Our target was a cyanobacterial (Cyanophyceae) protein annotated as containing a glycosyl transferase family 3 N-terminal domain. Its binding site was a largely hydrophobic helical surface beside a short loop carrying a lysine and an aspartate.

The target sequence, possibly a single domain, was: MQAQAALPQLSVEQIVERIFTSRKISRADQQWLMSAMLSKDSLSPEDQTLISRLFHSLQKGTIRAVD

The starting binder was an antibody Fv: VH: EVQLVQSGAEVKKPGESLKISCKGSGYIDLKLVIAWVRQMPGKGLEWMGMIFIFFNVARYSPSFQGQVTISADKSITTAYLQWSSLKASDTAMYYCARVNTTSGIYVDYWGQGTLVTVSS VL: DIVMTQTPLSSPVTLGQPASISCRSSQSLVSSSGTNALSWLQQRPGQPPRLLIYKASNRFSGVPDRFSGSGAGTDFTLKISRVEAEDVGVYYCMQTYEEPYTFGGGTKVEIK

Predicted structure:
């Protein structure tokens, strides 16, 4: 049985970077990002910028939503 | 600077379906989060849930999970609150509000409200 | 769920006099960064709520400086230094520390 490293306690940077590399965003990624944006602590300015770039790319269609 | 405009008042009978809307305008962040809040006649405020417009991803208060559907149309910056079968106890004022997520979480801009009356 | 308890339920006040509204949460609202996820809202008769104070003590844009918020953790206070006729309405505290977000029961401020 592969004990996949569950998506570990990833940073916003790690998740966004993987999405840009794969050009795919899953439903789980969307939920994770929403939870990060709604976290009890504010996102850093760097993380906010990364998320804004991601939304821009999604709006332009350069990243595709997948299951 | 963000404006939220809700659909007009509704008078319905029990068992009917209903979908009300909340349209955002002004400065629109792609990260727009809209909450729905119920106020029953003469009562306080209740958070029903919220939606991240761009992903069309909703989160619900446990008290409202399965009772309503929260959805969005990102192309017109609109959130929806929907009942498949209204009850008399759904009579209330329904507000939408923006959830600010940039520097902590708080609800800053409110729609004008949609009065829903459900009576036999 | 975090229970928010407001006192008093009603606060009749003479014009020009101060008003003080208390809100207590059933658990701490302080994040690890030290911010308190507590807001104060005003609902004038026949109007939607509007934001007065966020993160316990920050006055929202356009809110008169006679409104101030204080407190931390589980105990919070909204003060109106000199009540004006336009301040009549119901005031709510709201926590956004964890879902479901919850409100206090409200405090009605009225002129006597």
């Amino acid at each position: 049985m592969q004990a996949q490293a569950a998506l570990p306690q990833l940073s916003v940077e790690q998740i966004v970077e993987r999405i840009f590399t794969s050009r795919k965003i899953s439903r789980a990624d969307q939920q994770w990002l929403m939870s990060a944006m709604l976290s009890k602590d504010s996102l850093s300015p760097e993380d906010q910028t990364l998320i804004s770039r991601l939304f821009h790319s999604l709006q332009k269609g350069t990243i595709r939503a997948v299951d | 600077e963000v404006q939220l405009v809700q659909s007009g008042a509704e008078v319905k009978k029990p068992g009917e379906s209903l979908k009300i809307s909340c349209k955002g305008s002004g400065y629109i962040d792609l990260k727009l989060v809209i909450a729905w809040v119920r106020q029953m006649p003469g009562k306080g405020l209740e958070w029903m849930g919220m939606i991240f417009i761009f992903f069309n991803v909703a989160r619900y208060s446990p008290s409202f999970q399965g009772q309503v559907t929260i959805s969005a149309d990102k192309s017109i910056t609109t959130a929806y609150l929907q009942w498949s079968s209204l009850k008399a106890s759904d009579t209330a004022m329904y507000y939408c509000a923006r959830v600010n997520t940039t520097s902590g979480i708080y609800v800053d801009y409110w729609g004008q409200g949609t009065l829903v009356t459900v009576s036999s | 769920d975090i229970v928010m308890t407001q006192t008093p339920l009603s606060s009749p006040v003479t014009l020009g006099q101060p008003a003080s509204i208390s809100c207590r949460s059933s658990q701490s609202l302080v994040s690890s960064s030290g911010t308190n996820a507590l807001s104060w809202l005003q609902q004038r008769p026949g109007q939607p709520p509007r934001l007065l104070i966020y993160k316990a003590s920050n006055r929202f844009s356009g809110v008169p400086d006679r409104f101030s918020g204080s407190g931390a953790g589980t105990d919070f206070t909204l003060k109106i230094s000199r009540v004006e006729a336009e301040d009549v309405g119901v005031y709510y505290c709201m926590q956004t520390y964890e879902e479901p977000y919850t409100f206090g029961g409200g405090t009605k401020v009225e002129i006597k």

I'll mark binder residues HC or LC, for heavy or light chain, so unmarked residues are the target's. Numbering is sequential along each chain and follows no antibody scheme. Every structure, and every verdict on whether binding rose, fell or held, was computed rather than measured. Each step began from the best design so far, the template.

The first step combined HC isoleucine 105 to proline with LC alanine 37 to leucine. The isoleucine lay against Leu38, while the alanine had no steady partner. Once these swaps were introduced, the predicted interaction strengthened, and both entered the template. The proline kept Leu38, the leucine reached Lys40, and HC Thr101 settled against Met37 and Leu38. Proline may have shaped its loop while leucine filled a gap, but neither could be credited alone.

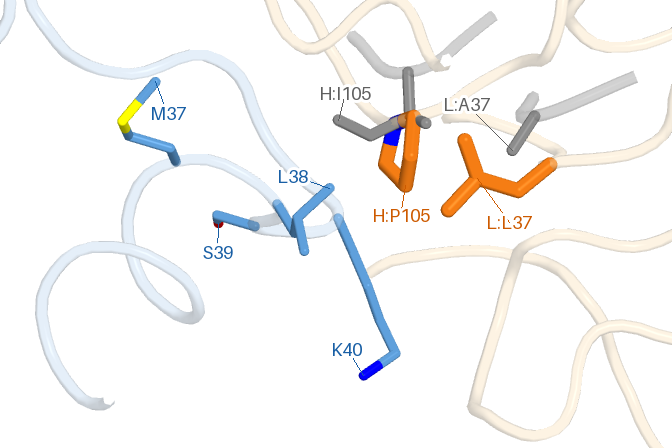
HC isoleucine 105 to proline and LC alanine 37 to leucine near Leu38 and Lys40, with old side chains gray, new ones orange and target residues blue. The close-ups each come from a single predicted structure, whose polar contacts are dashed; some don't hold up in repeat predictions, and the text doesn't count them.

Next came LC serine 31 to threonine, where the serine touched Lys40 and hydrogen-bonded to Asp41. Following this swap, the target was predicted to be bound about as well as by the template, which stood. Threonine kept Lys40 but lost the hydrogen bond, suggesting that bond mattered little.

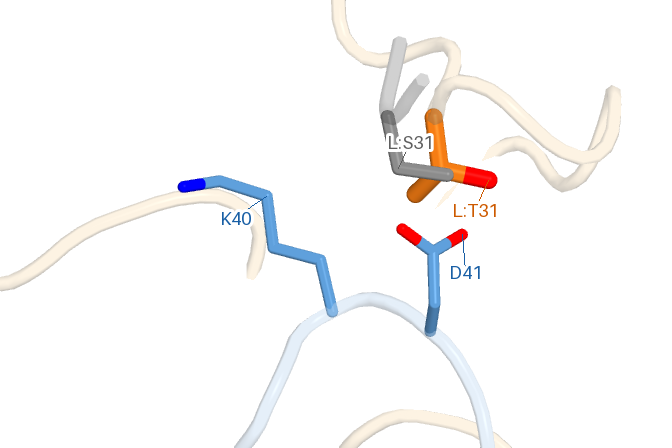
LC serine 31 to threonine, beside Lys40 and Asp41.

Step three paired HC phenylalanine 54 to tyrosine with HC proline 105 to alanine. The phenylalanine rested on the target's Phe55 and Leu58, the proline on Leu38. What the pair produced was weaker predicted binding, and it was dropped. Tyrosine kept both contacts and hydrogen-bonded to the backbone of Leu58 and Gln59, while alanine scarcely reached Leu38. Poorer cover of Leu38 was a plausible cause, though either swap could have been responsible.

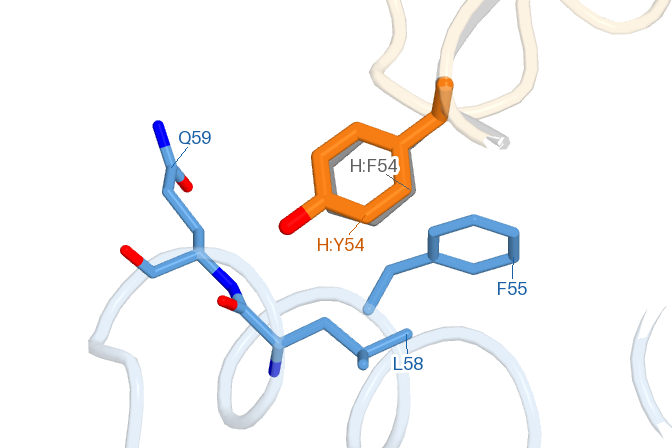
HC phenylalanine 54 to tyrosine, with the target's Phe55, Leu58 and Gln59.

Then came LC serine 33 to arginine, replacing a residue that touched and hydrogen-bonded to Asp41. The modelled complex was likely no different in strength, so the template stayed. Arginine lay against Asp41 without those bonds, while LC Thr35 gained one to it, perhaps an even trade.

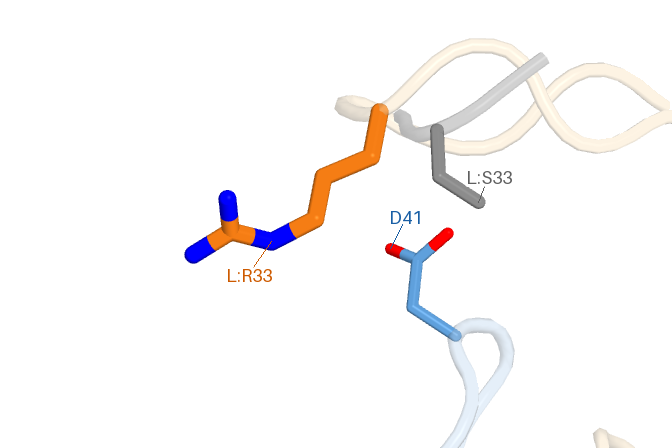
LC serine 33 to arginine, next to Asp41.

Step five took HC arginine 59 to lysine. The arginine contacted Met34 and hydrogen-bonded to Ser35. Once lysine was introduced, the predicted interaction persisted essentially unaltered, and arginine was retained. Lysine touched Met34 and Leu38, and the HC Asn56 backbone bonded to Arg27, possibly offsetting the lost Ser35 bond.

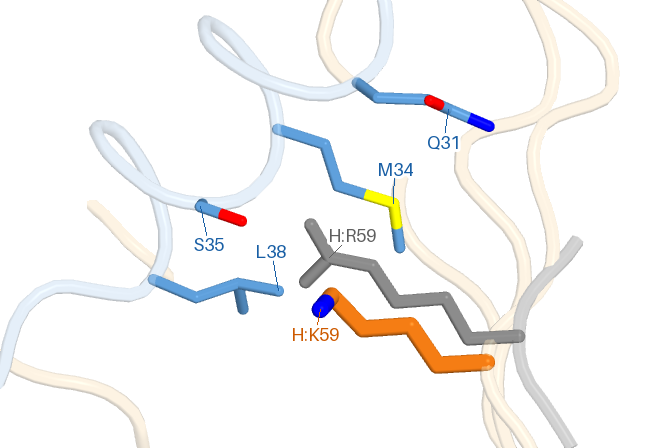
HC arginine 59 to lysine, among Met34, Ser35 and Leu38.

HC serine 103 to asparagine changed a residue that only grazed Ser42. Following this swap, the target was expected to be held about as well as before, and the template stood. Asparagine also just brushed Ser42, as might be expected at the interface's edge.

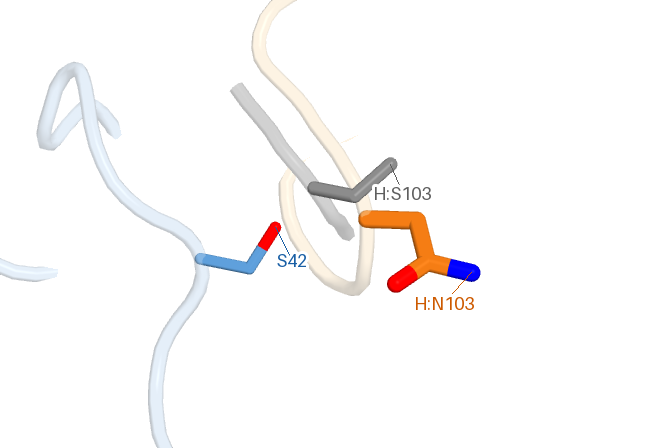
HC serine 103 to asparagine, near Ser42.

Step seven, LC serine 33 to lysine, again replaced the serine bonded to Asp41. What it produced was tighter predicted binding, and lysine joined the template. It lay against Asp41, which gained a hydrogen bond from LC Thr35 and lost one from LC Ser32. Opposite charges may have helped, but arginine had offered the same charge without benefit, and the contacts did not explain the difference.

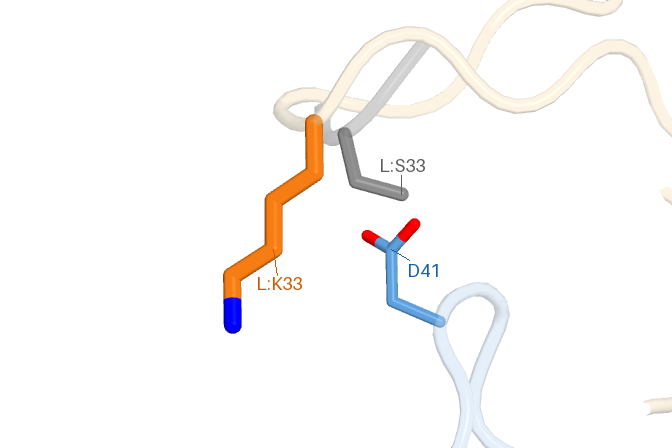
LC serine 33 to lysine, next to Asp41.

LC serine 31 to threonine then returned on this template, where the serine still touched Lys40 and bonded to Asp41. The modelled complex was likely neither tighter nor looser, so serine stayed. This time threonine kept both interactions, and although contacts shifted elsewhere, the two small hydroxyl residues seemed interchangeable.

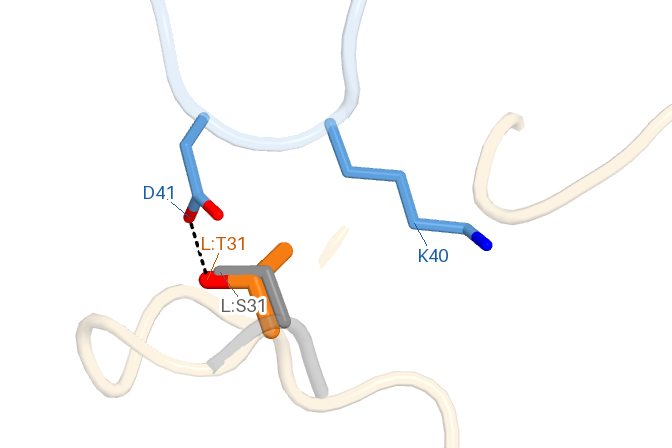
LC serine 31 to threonine, with Lys40 and Asp41.

Step nine combined HC lysine 31 to threonine with LC leucine 37 to tyrosine. The lysine lay along the target's Met37 and Phe55, the leucine against Lys40. Once both were introduced, the predicted interaction weakened greatly, and neither was kept. Those contacts survived, and tyrosine added a bond to the Lys40 backbone, but LC Ser31 and LC Thr35 lost their bonds to Asp41, and HC Leu30 left Gln59. The bulky ring may have displaced its loop, though its effect was not separated from threonine's.

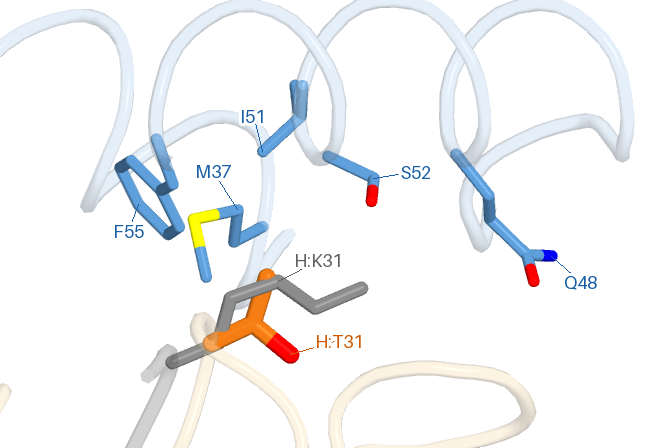
HC lysine 31 to threonine, with the target's Met37, Ile51, Ser52 and Phe55.

Next was HC glycine 104 to leucine, where the glycine skimmed Ser39, Lys40 and Ser42. Following this swap, the target was predicted to be bound less well, so glycine remained. Leucine pressed against Lys40 and Asp41, while HC Phe55 lost the target's Leu33 and Phe55. A side chain here may have nudged the whole binder out of position.

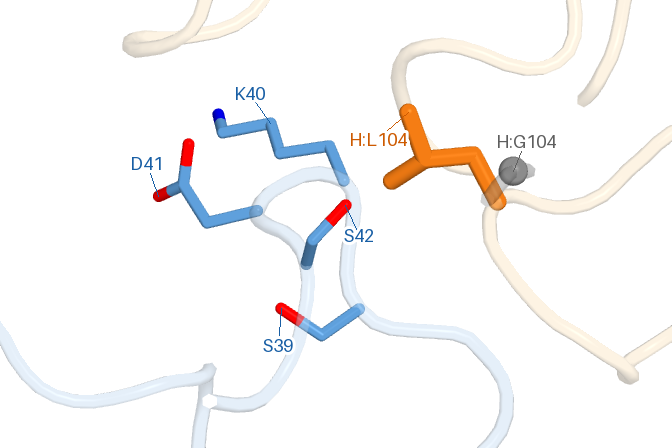
HC glycine 104 to leucine, beside Ser39, Lys40, Asp41 and Ser42.

Step eleven joined HC valine 57 to leucine with LC lysine 33 to histidine. The valine touched Met34, the lysine Asp41. What they produced was essentially unaltered predicted binding, and the template stood. Leucine added Gln30 and Gln31, while histidine stayed against Asp41 and bonded to it through the backbone. The swaps might each have been neutral, or might have cancelled out.

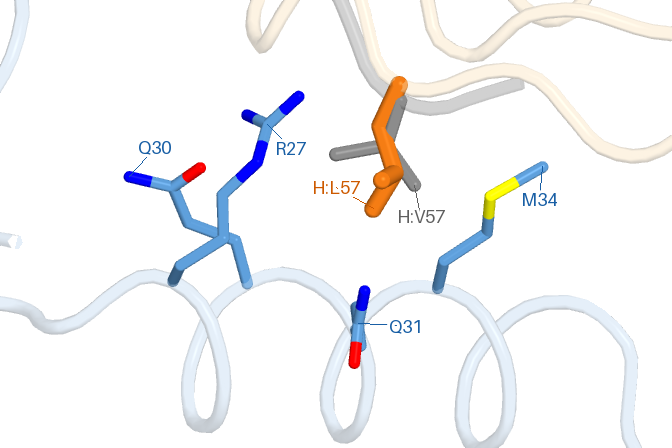
HC valine 57 to leucine, near Gln30, Gln31 and Met34.

HC phenylalanine 54 to serine replaced the ring resting on the target's Phe55 and Leu58. The modelled complex was likely looser than the template's, and the ring stayed. Serine reached only the target's Phe55, and HC Thr101 lost Leu38, suggesting that hydrophobic bulk here helped seat the binder.

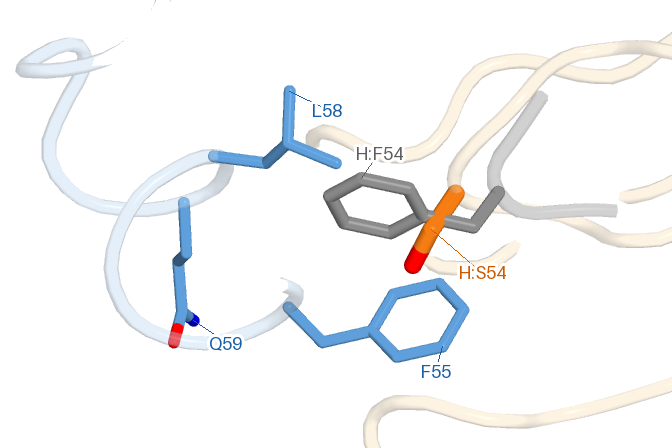
HC phenylalanine 54 to serine, with the target's Phe55, Leu58 and Gln59.

Step thirteen was HC proline 105 to tyrosine, with the proline now touching Leu38 and Lys40. Once tyrosine was introduced, the computed interaction weakened sharply, and proline was retained. Tyrosine kept only Leu38, and contacts shifted at HC Phe52, HC Phe55 and HC Arg59. The ring was probably too large for this spot.

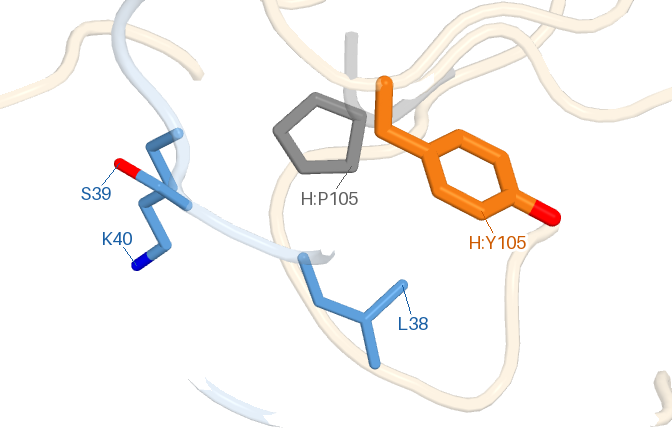
HC proline 105 to tyrosine, beside Leu38, Ser39 and Lys40.

Then came HC phenylalanine 52 to tyrosine, at a ring nestled among the target's Met34, Met37 and Phe55. Following this swap, the target was predicted to be bound far worse, and the template stood. Tyrosine touched the same residues, so the contacts offered no explanation. Perhaps its hydroxyl was crowded, or buried without a partner.

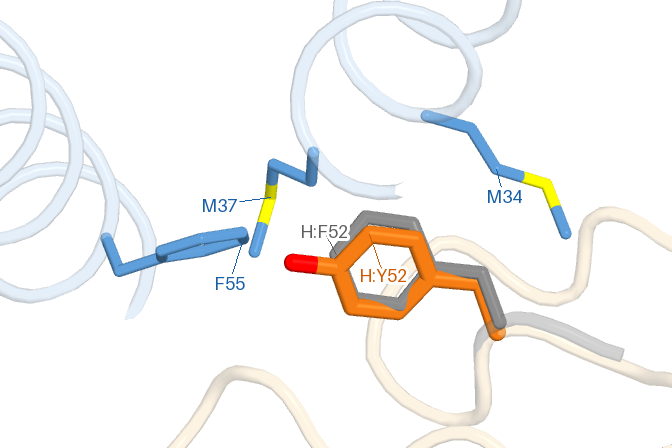
HC phenylalanine 52 to tyrosine, among the target's Met34, Met37 and Phe55.

Step fifteen took HC phenylalanine 52 to leucine, amid those same neighbours. What this produced was tighter predicted binding, and leucine entered the template. The contacts were again unchanged. A smaller, flexible, nonpolar side chain may have fitted this hydrophobic patch more comfortably than either ring.

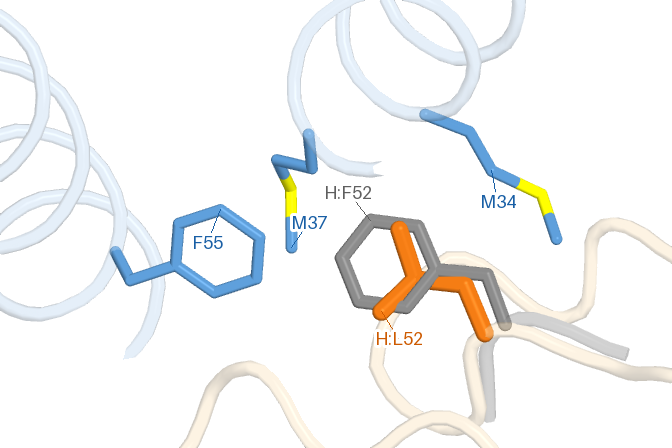
HC phenylalanine 52 to leucine, among the target's Met34, Met37 and Phe55.

HC valine 33 to isoleucine enlarged a residue that hardly reached Met34. The modelled complex was likely about as tight as the template's, so valine stayed. Isoleucine met Met34 and Leu38, but HC Thr101 lost Leu38, so one contact may simply have replaced another.

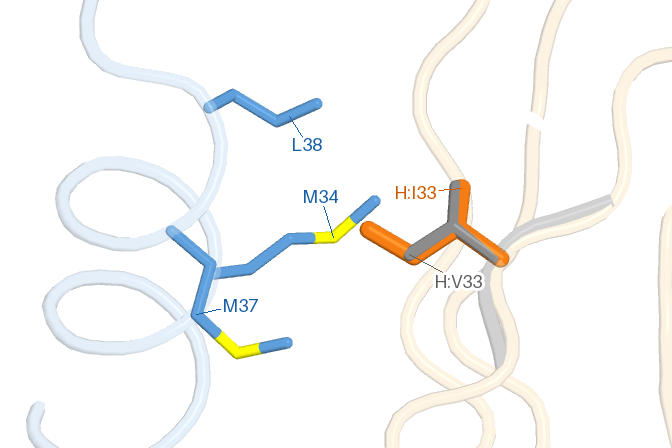
HC valine 33 to isoleucine, near Met34, Met37 and Leu38.

Next was HC phenylalanine 55 to serine. This ring touched the target's Ile25, Gln30, Leu33, Phe55 and Leu58. Once serine was introduced, the predicted interaction weakened greatly, and the swap was dropped. Of those partners serine kept only Gln30, probably leaving a hydrophobic pocket empty.

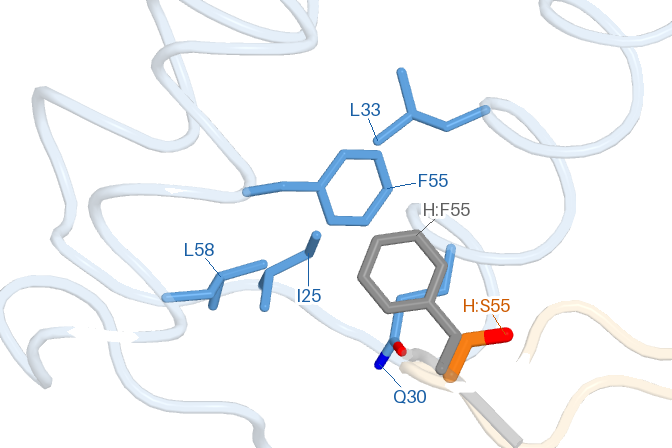
HC phenylalanine 55 to serine, with the target's Ile25, Gln30, Leu33, Phe55 and Leu58.

Step eighteen paired HC lysine 31 to asparagine with HC leucine 52 to asparagine. Both old residues touched the target's Met37 and Phe55; the lysine also met Ile51 and bonded to Ser52, and the leucine met Met34. Following these swaps, the target was predicted to be bound far worse, and neither was kept. HC Asn31 lost Ile51 and Ser52, HC Asn52 retained only Met34, and HC Phe54 left Leu58 and Gln59. Short polar side chains probably suited this oily surface poorly, though each swap's share was unknown.

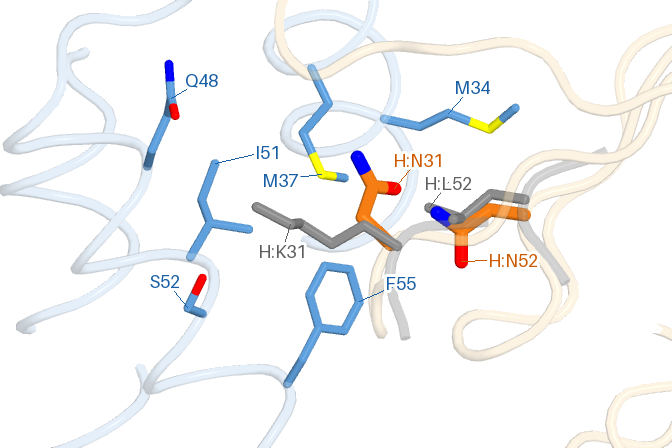
HC lysine 31 to asparagine and HC leucine 52 to asparagine, with the target's Met34, Met37, Ile51, Ser52 and Phe55.

The best design overall, predicted to bind far better than the start, carried HC Leu52, HC Pro105, LC Lys33 and LC Leu37: VH: EVQLVQSGAEVKKPGESLKISCKGSGYIDLKLVIAWVRQMPGKGLEWMGMILIFFNVARYSPSFQGQVTISADKSITTAYLQWSSLKASDTAMYYCARVNTTSGPYVDYWGQGTLVTVSS VL: DIVMTQTPLSSPVTLGQPASISCRSSQSLVSSKGTNLLSWLQQRPGQPPRLLIYKASNRFSGVPDRFSGSGAGTDFTLKISRVEAEDVGVYYCMQTYEEPYTFGGGTKVEIK

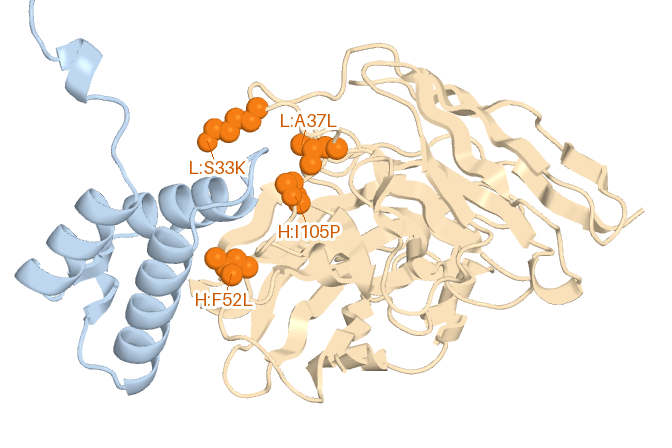
The final complex, with the target pale blue, the binder pale orange and side chains that differ from the start as orange spheres.

So what did this target want? On its helical face, the predictions favored hydrophobic cover: leucine at HC 52 against the methionines, and phenylalanines at HC 54 and HC 55 around the target's Phe55 and Leu58. HC Leu30 and the long HC Lys31 lay alongside, though neither was varied alone. Toward the target's loop, they favored glycine at HC 104, compact proline at HC 105 together with leucine at LC 37, and lysine at LC 33 beside Asp41. They tolerated conservative swaps at HC 33, HC 59, HC 103 and LC 31. They disfavored polar groups at HC 52, small polar replacements for the two phenylalanines, and bulk at HC 104 or HC 105. Throughout, a snug nonpolar fit seemed to count for more than added hydrogen bonds.